The target was a DUF403 domain-containing protein from Rhodocyclales.

Target sequence: MTECAVHVVQSGLRHFLPACLFADRLLGVLRLVQCHRALCAGWSHTDVGHPCARDGVVSGLDEALASCRAASPARSDGAFVDEIEAGWQALLATRGQLSAEMAFLRHSRLIEQILGRIGLLAEQWPGLDREQDRLVSDYARQLPALAECLGQIRGMCCGVAAQGGCTAFKRTRLLFLCSSAQALLVTAYQCYRGIAPPVEALVARTATESLVHIVRAGFLRERVDYPVAAFYKTATESIDTVFAWIERIGADLKDSVGVNQE

Starting nanobody, numbered sequentially along the chain: QVQLQESGGGLVQPGGSLRLSCAASGFTFGDSIMSWVRQAPGEGREWVSSIFPSGITAYYADSVKGRFTIARDNVKNTLYLLMDSLKSDDTAVYYCARLGVNSRRTSWGQGTQVTVSS

Predicted structure:
């Protein structure tokens, strides 16, 4: 291996950590947009949708976007943050005029943009080994997708609970979402083949499987008697475990690349 | 600085009971997912139980389900593990953990020894 090849590997690692930080900040924005989407849903005229809770999330999201901008490693990243902020401000400006369904769709479109940008971190990096590449894929693609899948379940099931029943269309969608969550979980667990999973992964699997069980056992029928606030809380807790797992993988990646500030 | 201090371990006979405590400081305890993890001699770490901020939602490993109860007191910033029907397989060092979130890493206590022996 020549000195030129060693330099290329070291240069790739130098660019990875700033990109990783930017993805971490985008994950923070993702989380808050998902929360705001739920608080603005039509079923959220209870404690879940209290105006004070929405105002706190709005302030947090403004701060998270500023943090993303400060962490932008390139001009294209700053331009992306500008795009997201514009979409976010447009949502705020029109939220009182949108139907609950349209508000949910507009938030979900913004979330998809953010997920797509985070997923770019999973492009190949010449300085990472095979195990690190798997962790990057889970960090940037599998687990953020799982969090969004659970967020979609949260929104739909809270709607089902508020209406007191599940339509045939919603039943089909919920079965697909449950199967998708289970598939994403299986894929993200492949990095632990032959080793004990960390506590964050075990808690997230348990919480996700419990949530899917609740949905399958109680939300796929014509009559549903489940408190909206209780399901919202349980689903939100499950999403929180996925983000704790994302944080663990992010920390493991940073440690393995050798940027240790001990 | 996050600090987690376990206590309540000791020697107990099979079928006995113990209550572990973990005193927490240096973070907002009431917002954190808290966990117990154990490590037997020569083994890897094994997740035991986790409890969510409200204290209502909790999950358990199959090996301890029905015998152990996790609880929290958000006023005293203390995590508990009530262990009943103890078996020799429960012998381990038990660690308190605060799960990482918002760019913060999972924090661990020093552990407390539980020995189940005749």

All structures and binding effects described here came from computation rather than measurement.

## Candidate 1: CDR3 positions 100 to 102

G100A/V101T/N102R sharply lowered computed binding. In the binder, Ala100 gained a backbone hydrogen bond to target Glu200, and Thr101 remained peripheral. Arg102 traded asparagine's hydrogen bond to target Arg31 for salt bridges to Asp24 and Glu247, but approached the like-charged Arg25. Binder Ser103 lost its hydrogen bonds, and framework Trp108 left target Val199. These costs may have outweighed the gains.

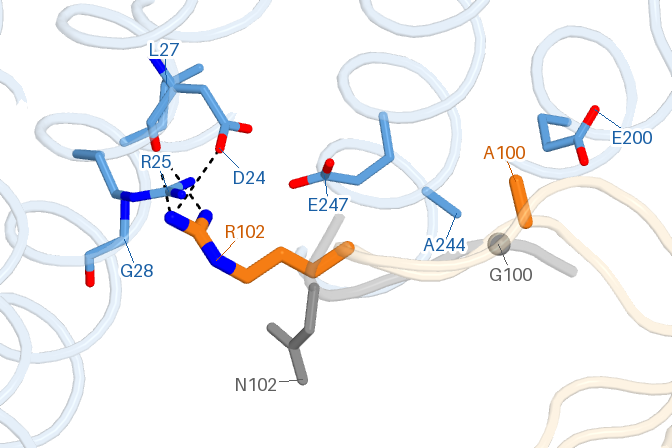
N102R and G100A near target Asp24, Arg25, Glu200 and Glu247, with old side chains gray, new ones orange and target residues blue. The close-ups each come from a single predicted structure, whose polar contacts are dashed; the description keeps to bonds found in a majority of the models.

## Candidate 2: tyrosine, serine and proline in CDR3

The predicted effect of G100Y/V101S/R105P was strongly negative. The nanobody could not be placed reliably, leaving no new contacts to interpret. Proline could not have preserved the salt bridge from binder Arg105 to target Asp255, and tyrosine may have crowded the space around binder position 100.

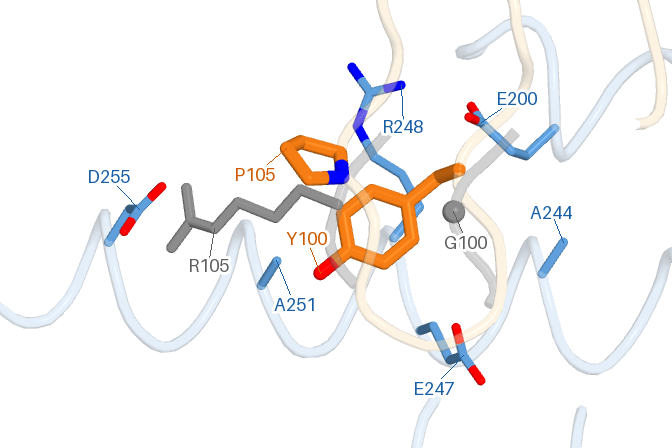
G100Y and R105P with target Glu200, Glu247, Ala251 and Asp255.

## Candidate 3: CDR2 and CDR3 together

With F52M/G100A/R104G, the modelled interaction got stronger, and this candidate became the incumbent. Binder Met52 lay against target Glu237 and Thr241, as phenylalanine had. Where glycine had made little contact, binder Ala100 nestled against target Glu200, Glu247 and Arg248 and hydrogen-bonded to Glu200 through its backbone. Binder position 104 stayed marginal, while Thr106 gained a hydrogen bond to target Arg248. Alanine's closer fit plausibly helped, although no substitution was isolated.

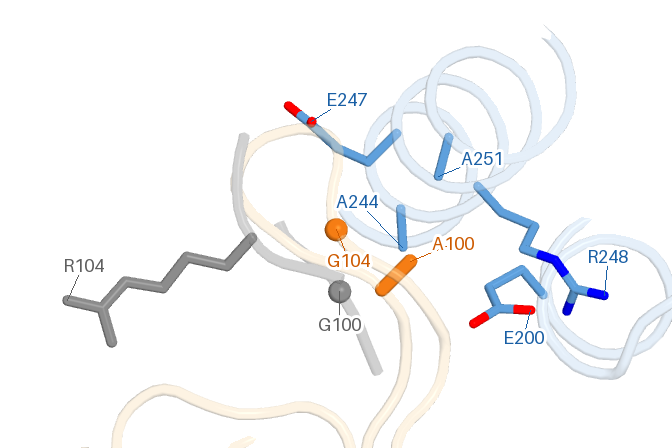
G100A and R104G with target Glu200, Glu247, Arg248 and Ala251.

## Candidate 4: larger side chains at 35 and 104

S35M/G104L was expected to reduce affinity greatly. In the incumbent, CDR1 Ser35 only grazed target Val199 and Val203, and CDR3 Gly104 brushed target Glu247 and Ala251. The candidate had no dependable binding arrangement, so poor accommodation of the extra bulk was only a possible explanation.

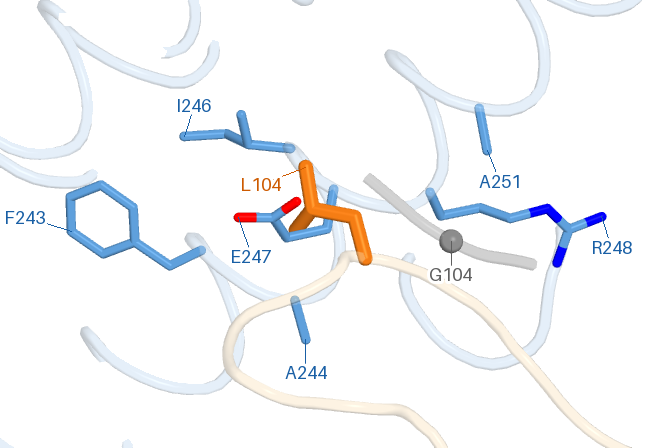
G104L overlaid on the incumbent's pose, near target Ala244, Glu247 and Ala251.

## Candidate 5: lysine at 101

V101K left computed binding essentially unchanged and was not kept. Like valine, the binder's lysine only skimmed target Glu247. Placing a positive charge near an acid did not produce a salt bridge here.

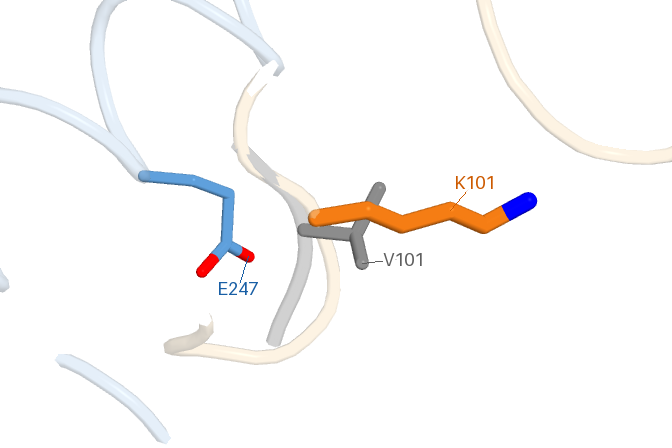
V101K beside target Glu247.

## Candidate 6: arginine at 102

N102R alone had a positive predicted effect and was carried forward. The incumbent's Asn102 had hydrogen-bonded through its backbone to target Glu247. Arginine rested against Glu247 and reached target Asp24, forming a salt bridge and a hydrogen bond to its backbone. Pairing a long, positive side chain with this acidic patch apparently outweighed nearby target Arg25 and the loss of binder Ser103's hydrogen bonds.

The incumbent now shared G100A and N102R with candidate 1. That earlier drop therefore seemed to depend on their context of binder Phe52, Thr101 and Arg104.

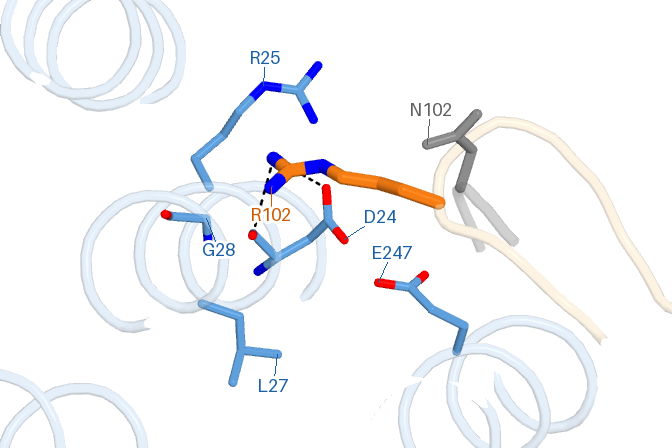
N102R with target Asp24, Arg25 and Glu247.

## Candidate 7: tyrosine at 57, lysines at 101 and 102

The modelled interaction became much weaker with T57Y/V101K/R102K. Binder Tyr57 exchanged threonine's hydrogen bond to target Glu237 for bonds to Thr234 and the Ala230 backbone. Binder Lys102 still touched target Glu247 but lost hold of Asp24, perhaps because lysine lacks arginine's broad hydrogen-bonding group. V101K had been neutral alone, making the other substitutions likelier causes.

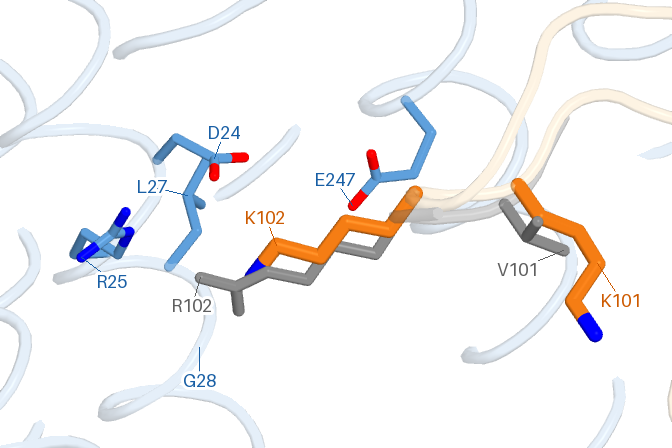
R102K and V101K with target Asp24, Arg25 and Glu247.

## Candidate 8: phenylalanine at 59, aspartate at 100

Y59F/A100D sent computed binding far down, and no trustworthy complex emerged. Binder Tyr59 had rested on target Thr206 and Ala207, and phenylalanine removed only its hydroxyl. Aspartate seemed more disruptive, putting negative charge where binder Ala100 had met target Glu200 and Glu247, but the effects were not separated.

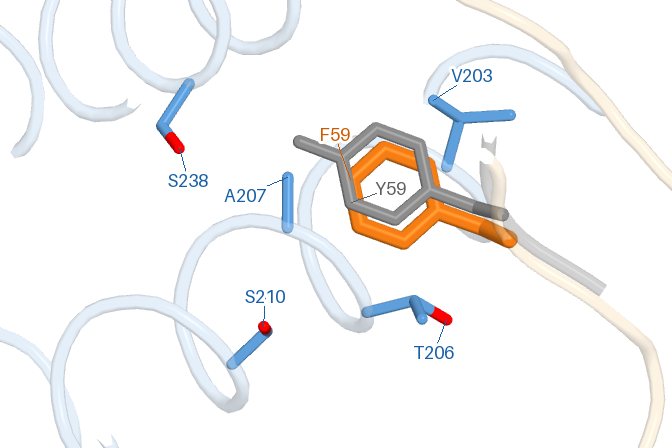
Y59F with target Val203, Thr206 and Ala207.

## Candidate 9: leucine at 52

M52L was expected to reduce affinity substantially. The binder's leucine kept methionine's contact with target Glu237 but not with Thr241, and framework Trp47 came away from target Thr206. Both methionine and the original phenylalanine had spanned Glu237 and Thr241, suggesting that the shorter, branched leucine lacked the necessary reach or shape.

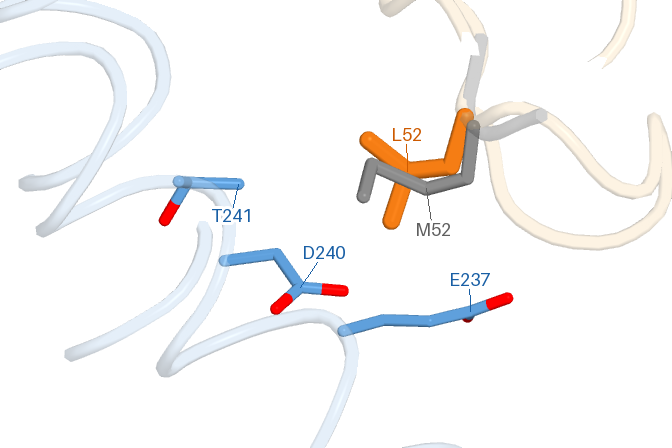
M52L with target Glu237, Asp240 and Thr241.

## Candidate 10: glycine at 54

The predicted effect of S54G was neutral, and the incumbent stayed. Binder Ser54 had hydrogen-bonded to target Lys233 and Glu237, whereas glycine made no persistent contact. Those bonds apparently added little, as can happen when water is an equally good partner.

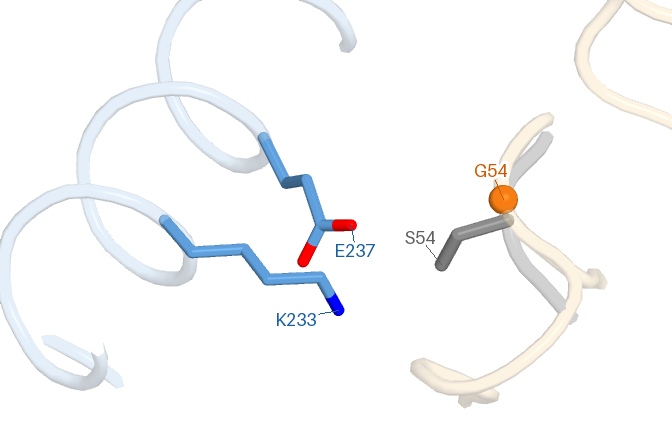
S54G with target Lys233 and Glu237.

## Candidate 11: threonine at 33, glutamate at 56

I33T/I56E weakened the modelled interaction. In CDR2, Glu56 retained isoleucine's contact with target Lys233 and added a salt bridge. In CDR1, the smaller, more polar Thr33 lost isoleucine's packing against target Thr241. The new charge pair may have been too little compensation.

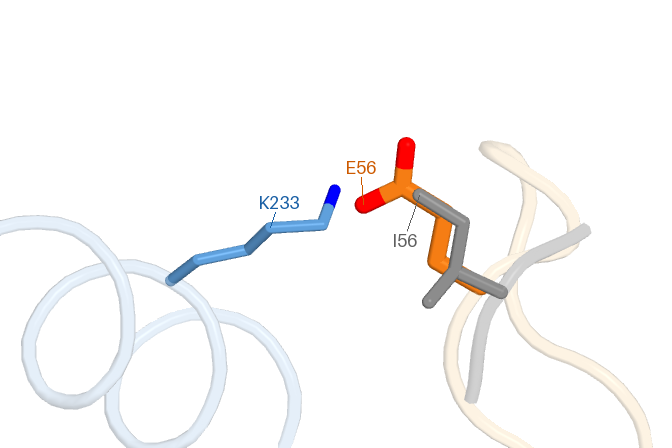
I56E beside target Lys233.

## Candidate 12: charge changes in CDR1 and CDR3

Computed binding fell steeply with S35D/R102I/R105L, and the nanobody's placement became uncertain. The substitutions removed the binder arginines that had paired with target Asp24 and Asp255, and introduced an acid near the target's nonpolar Val199 and Val203. Any of these could have contributed.

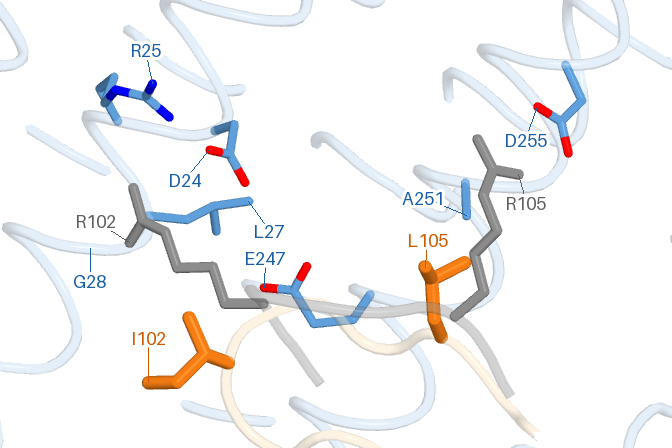
R102I and R105L overlaid on the incumbent's pose, near target Asp24, Glu247 and Asp255.

## Candidate 13: leucine at 35

S35L had a large negative predicted effect. Leucine made fuller contact with target Val199 than serine had, but binder Leu99 lost its own contact there. Binder Trp47 also left target Leu202, and binder Thr57 lost its hydrogen bond to target Glu237. Despite some new packing elsewhere, the larger side chain appeared to displace its neighbors.

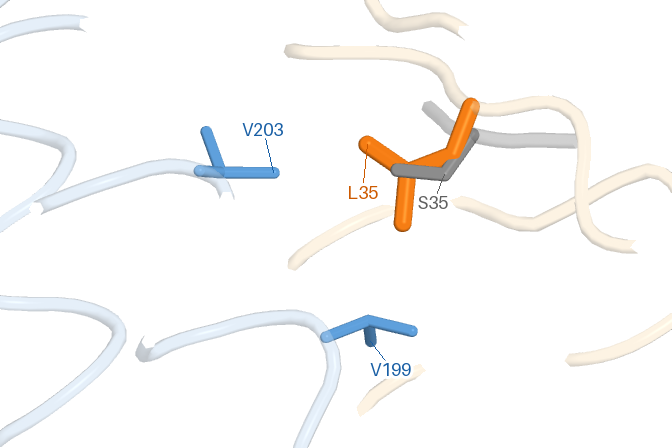
S35L with target Val199 and Val203.

## Candidate 14: threonine at 56, asparagine at 101

I56T/V101N was expected to enhance affinity and became the incumbent. Binder Thr56 replaced isoleucine's nonpolar contact with a hydrogen bond to target Lys233. Binder Asn101, like valine, hardly engaged target Glu247, and binder Thr106 lost its bond to target Arg248. Giving the lysine a polar partner was the most visible explanation, although I56T was never tried alone.

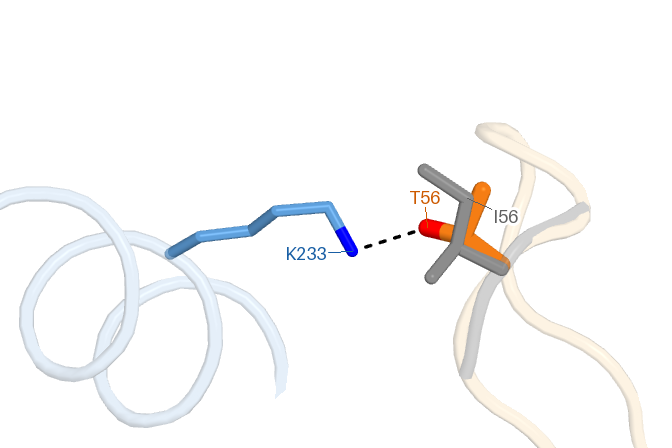
I56T beside target Lys233.

## Candidate 15: aspartate at 100, tyrosine at 101

A100D/N101Y made the modelled interaction far weaker. Binder Asp100 lost alanine's contacts with target Glu200, Glu247 and Arg248, consistent with repulsion by the glutamates. Binder Tyr101 reached target Ala244, but binder Ile33 lost its packing, and Thr57 and Arg102 lost hydrogen bonds. As in candidate 8, aspartate was a likely but unisolated cause.

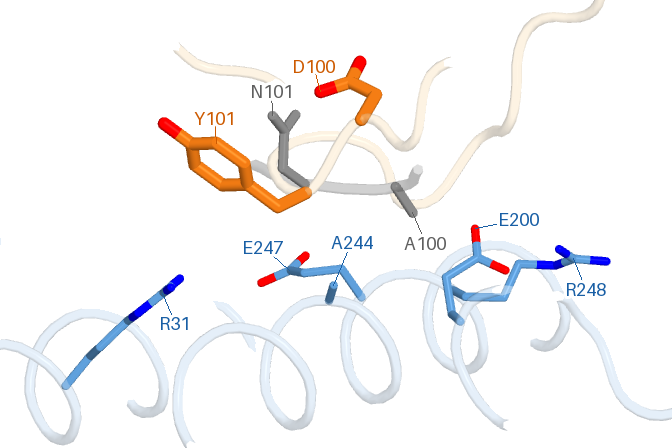
A100D and N101Y with target Glu200, Ala244, Glu247 and Arg248.

## Candidate 16: lysine at 102, isoleucine at 106

With R102K/T106I, computed binding went down markedly. Binder Lys102 reproduced neither of arginine's salt bridges to target Asp24 and Glu247. Binder Ile106 lay against target Val199 and Glu200 but lacked the hydroxyl for threonine's hydrogen bond to Glu200. Both polar losses may have mattered.

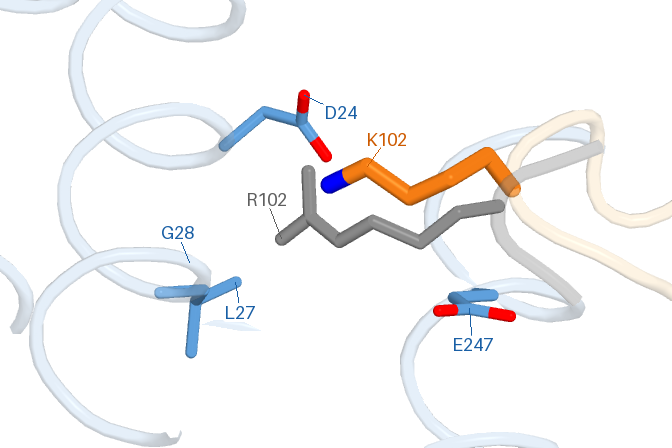
R102K with target Asp24 and Glu247.

## The resulting design

Candidate 14 was the best overall, carrying F52M/I56T/G100A/V101N/N102R/R104G. Its predicted binding was far stronger than the starting nanobody's, and its interface was modelled with confidence.

Final sequence: QVQLQESGGGLVQPGGSLRLSCAASGFTFGDSIMSWVRQAPGEGREWVSSIMPSGTTAYYADSVKGRFTIARDNVKNTLYLLMDSLKSDDTAVYYCARLANRSGRTSWGQGTQVTVSS

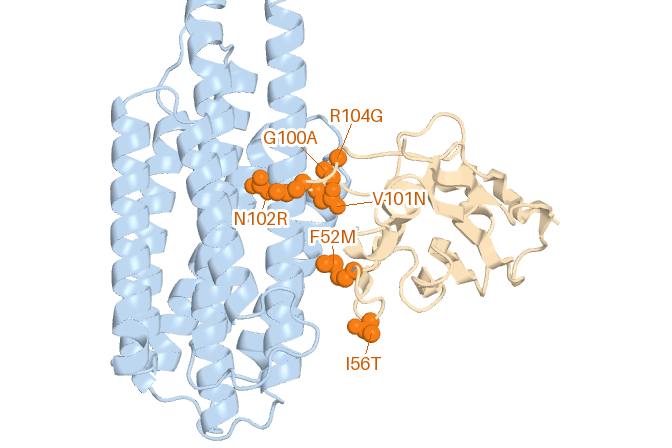
The final complex, with the target pale blue, the binder pale orange and side chains that differ from the start as orange spheres.

## What the predictions favored

The predictions favored a nonpolar core bordered by polar partners for this helical, largely acidic site. Binder Trp47, Tyr59, Leu99 and Trp108 covered the target patch formed by Val199, Leu202, Val203, Thr206 and Ala207. Binder Ile33 and a long side chain at 52, here methionine, covered target Thr241.

Around that core, the favored binder had Arg102 facing target Asp24 and Glu247, and Arg105 facing target Asp255. Its small, uncharged Ala100 and hydroxyl-bearing Thr106 engaged target Glu200, while its threonines at 56 and 57 served target Lys233 and Glu237. Binder position 54 tolerated glycine, and 101 tolerated lysine or asparagine.

The clearest things to avoid in the binder were leucine at 35, where a small residue seemed necessary, and leucine at 52. Combined substitutions also argued, less directly, against aspartate at 100, lysine at 102, and giving up Ile33, Thr57, Arg105 or Thr106.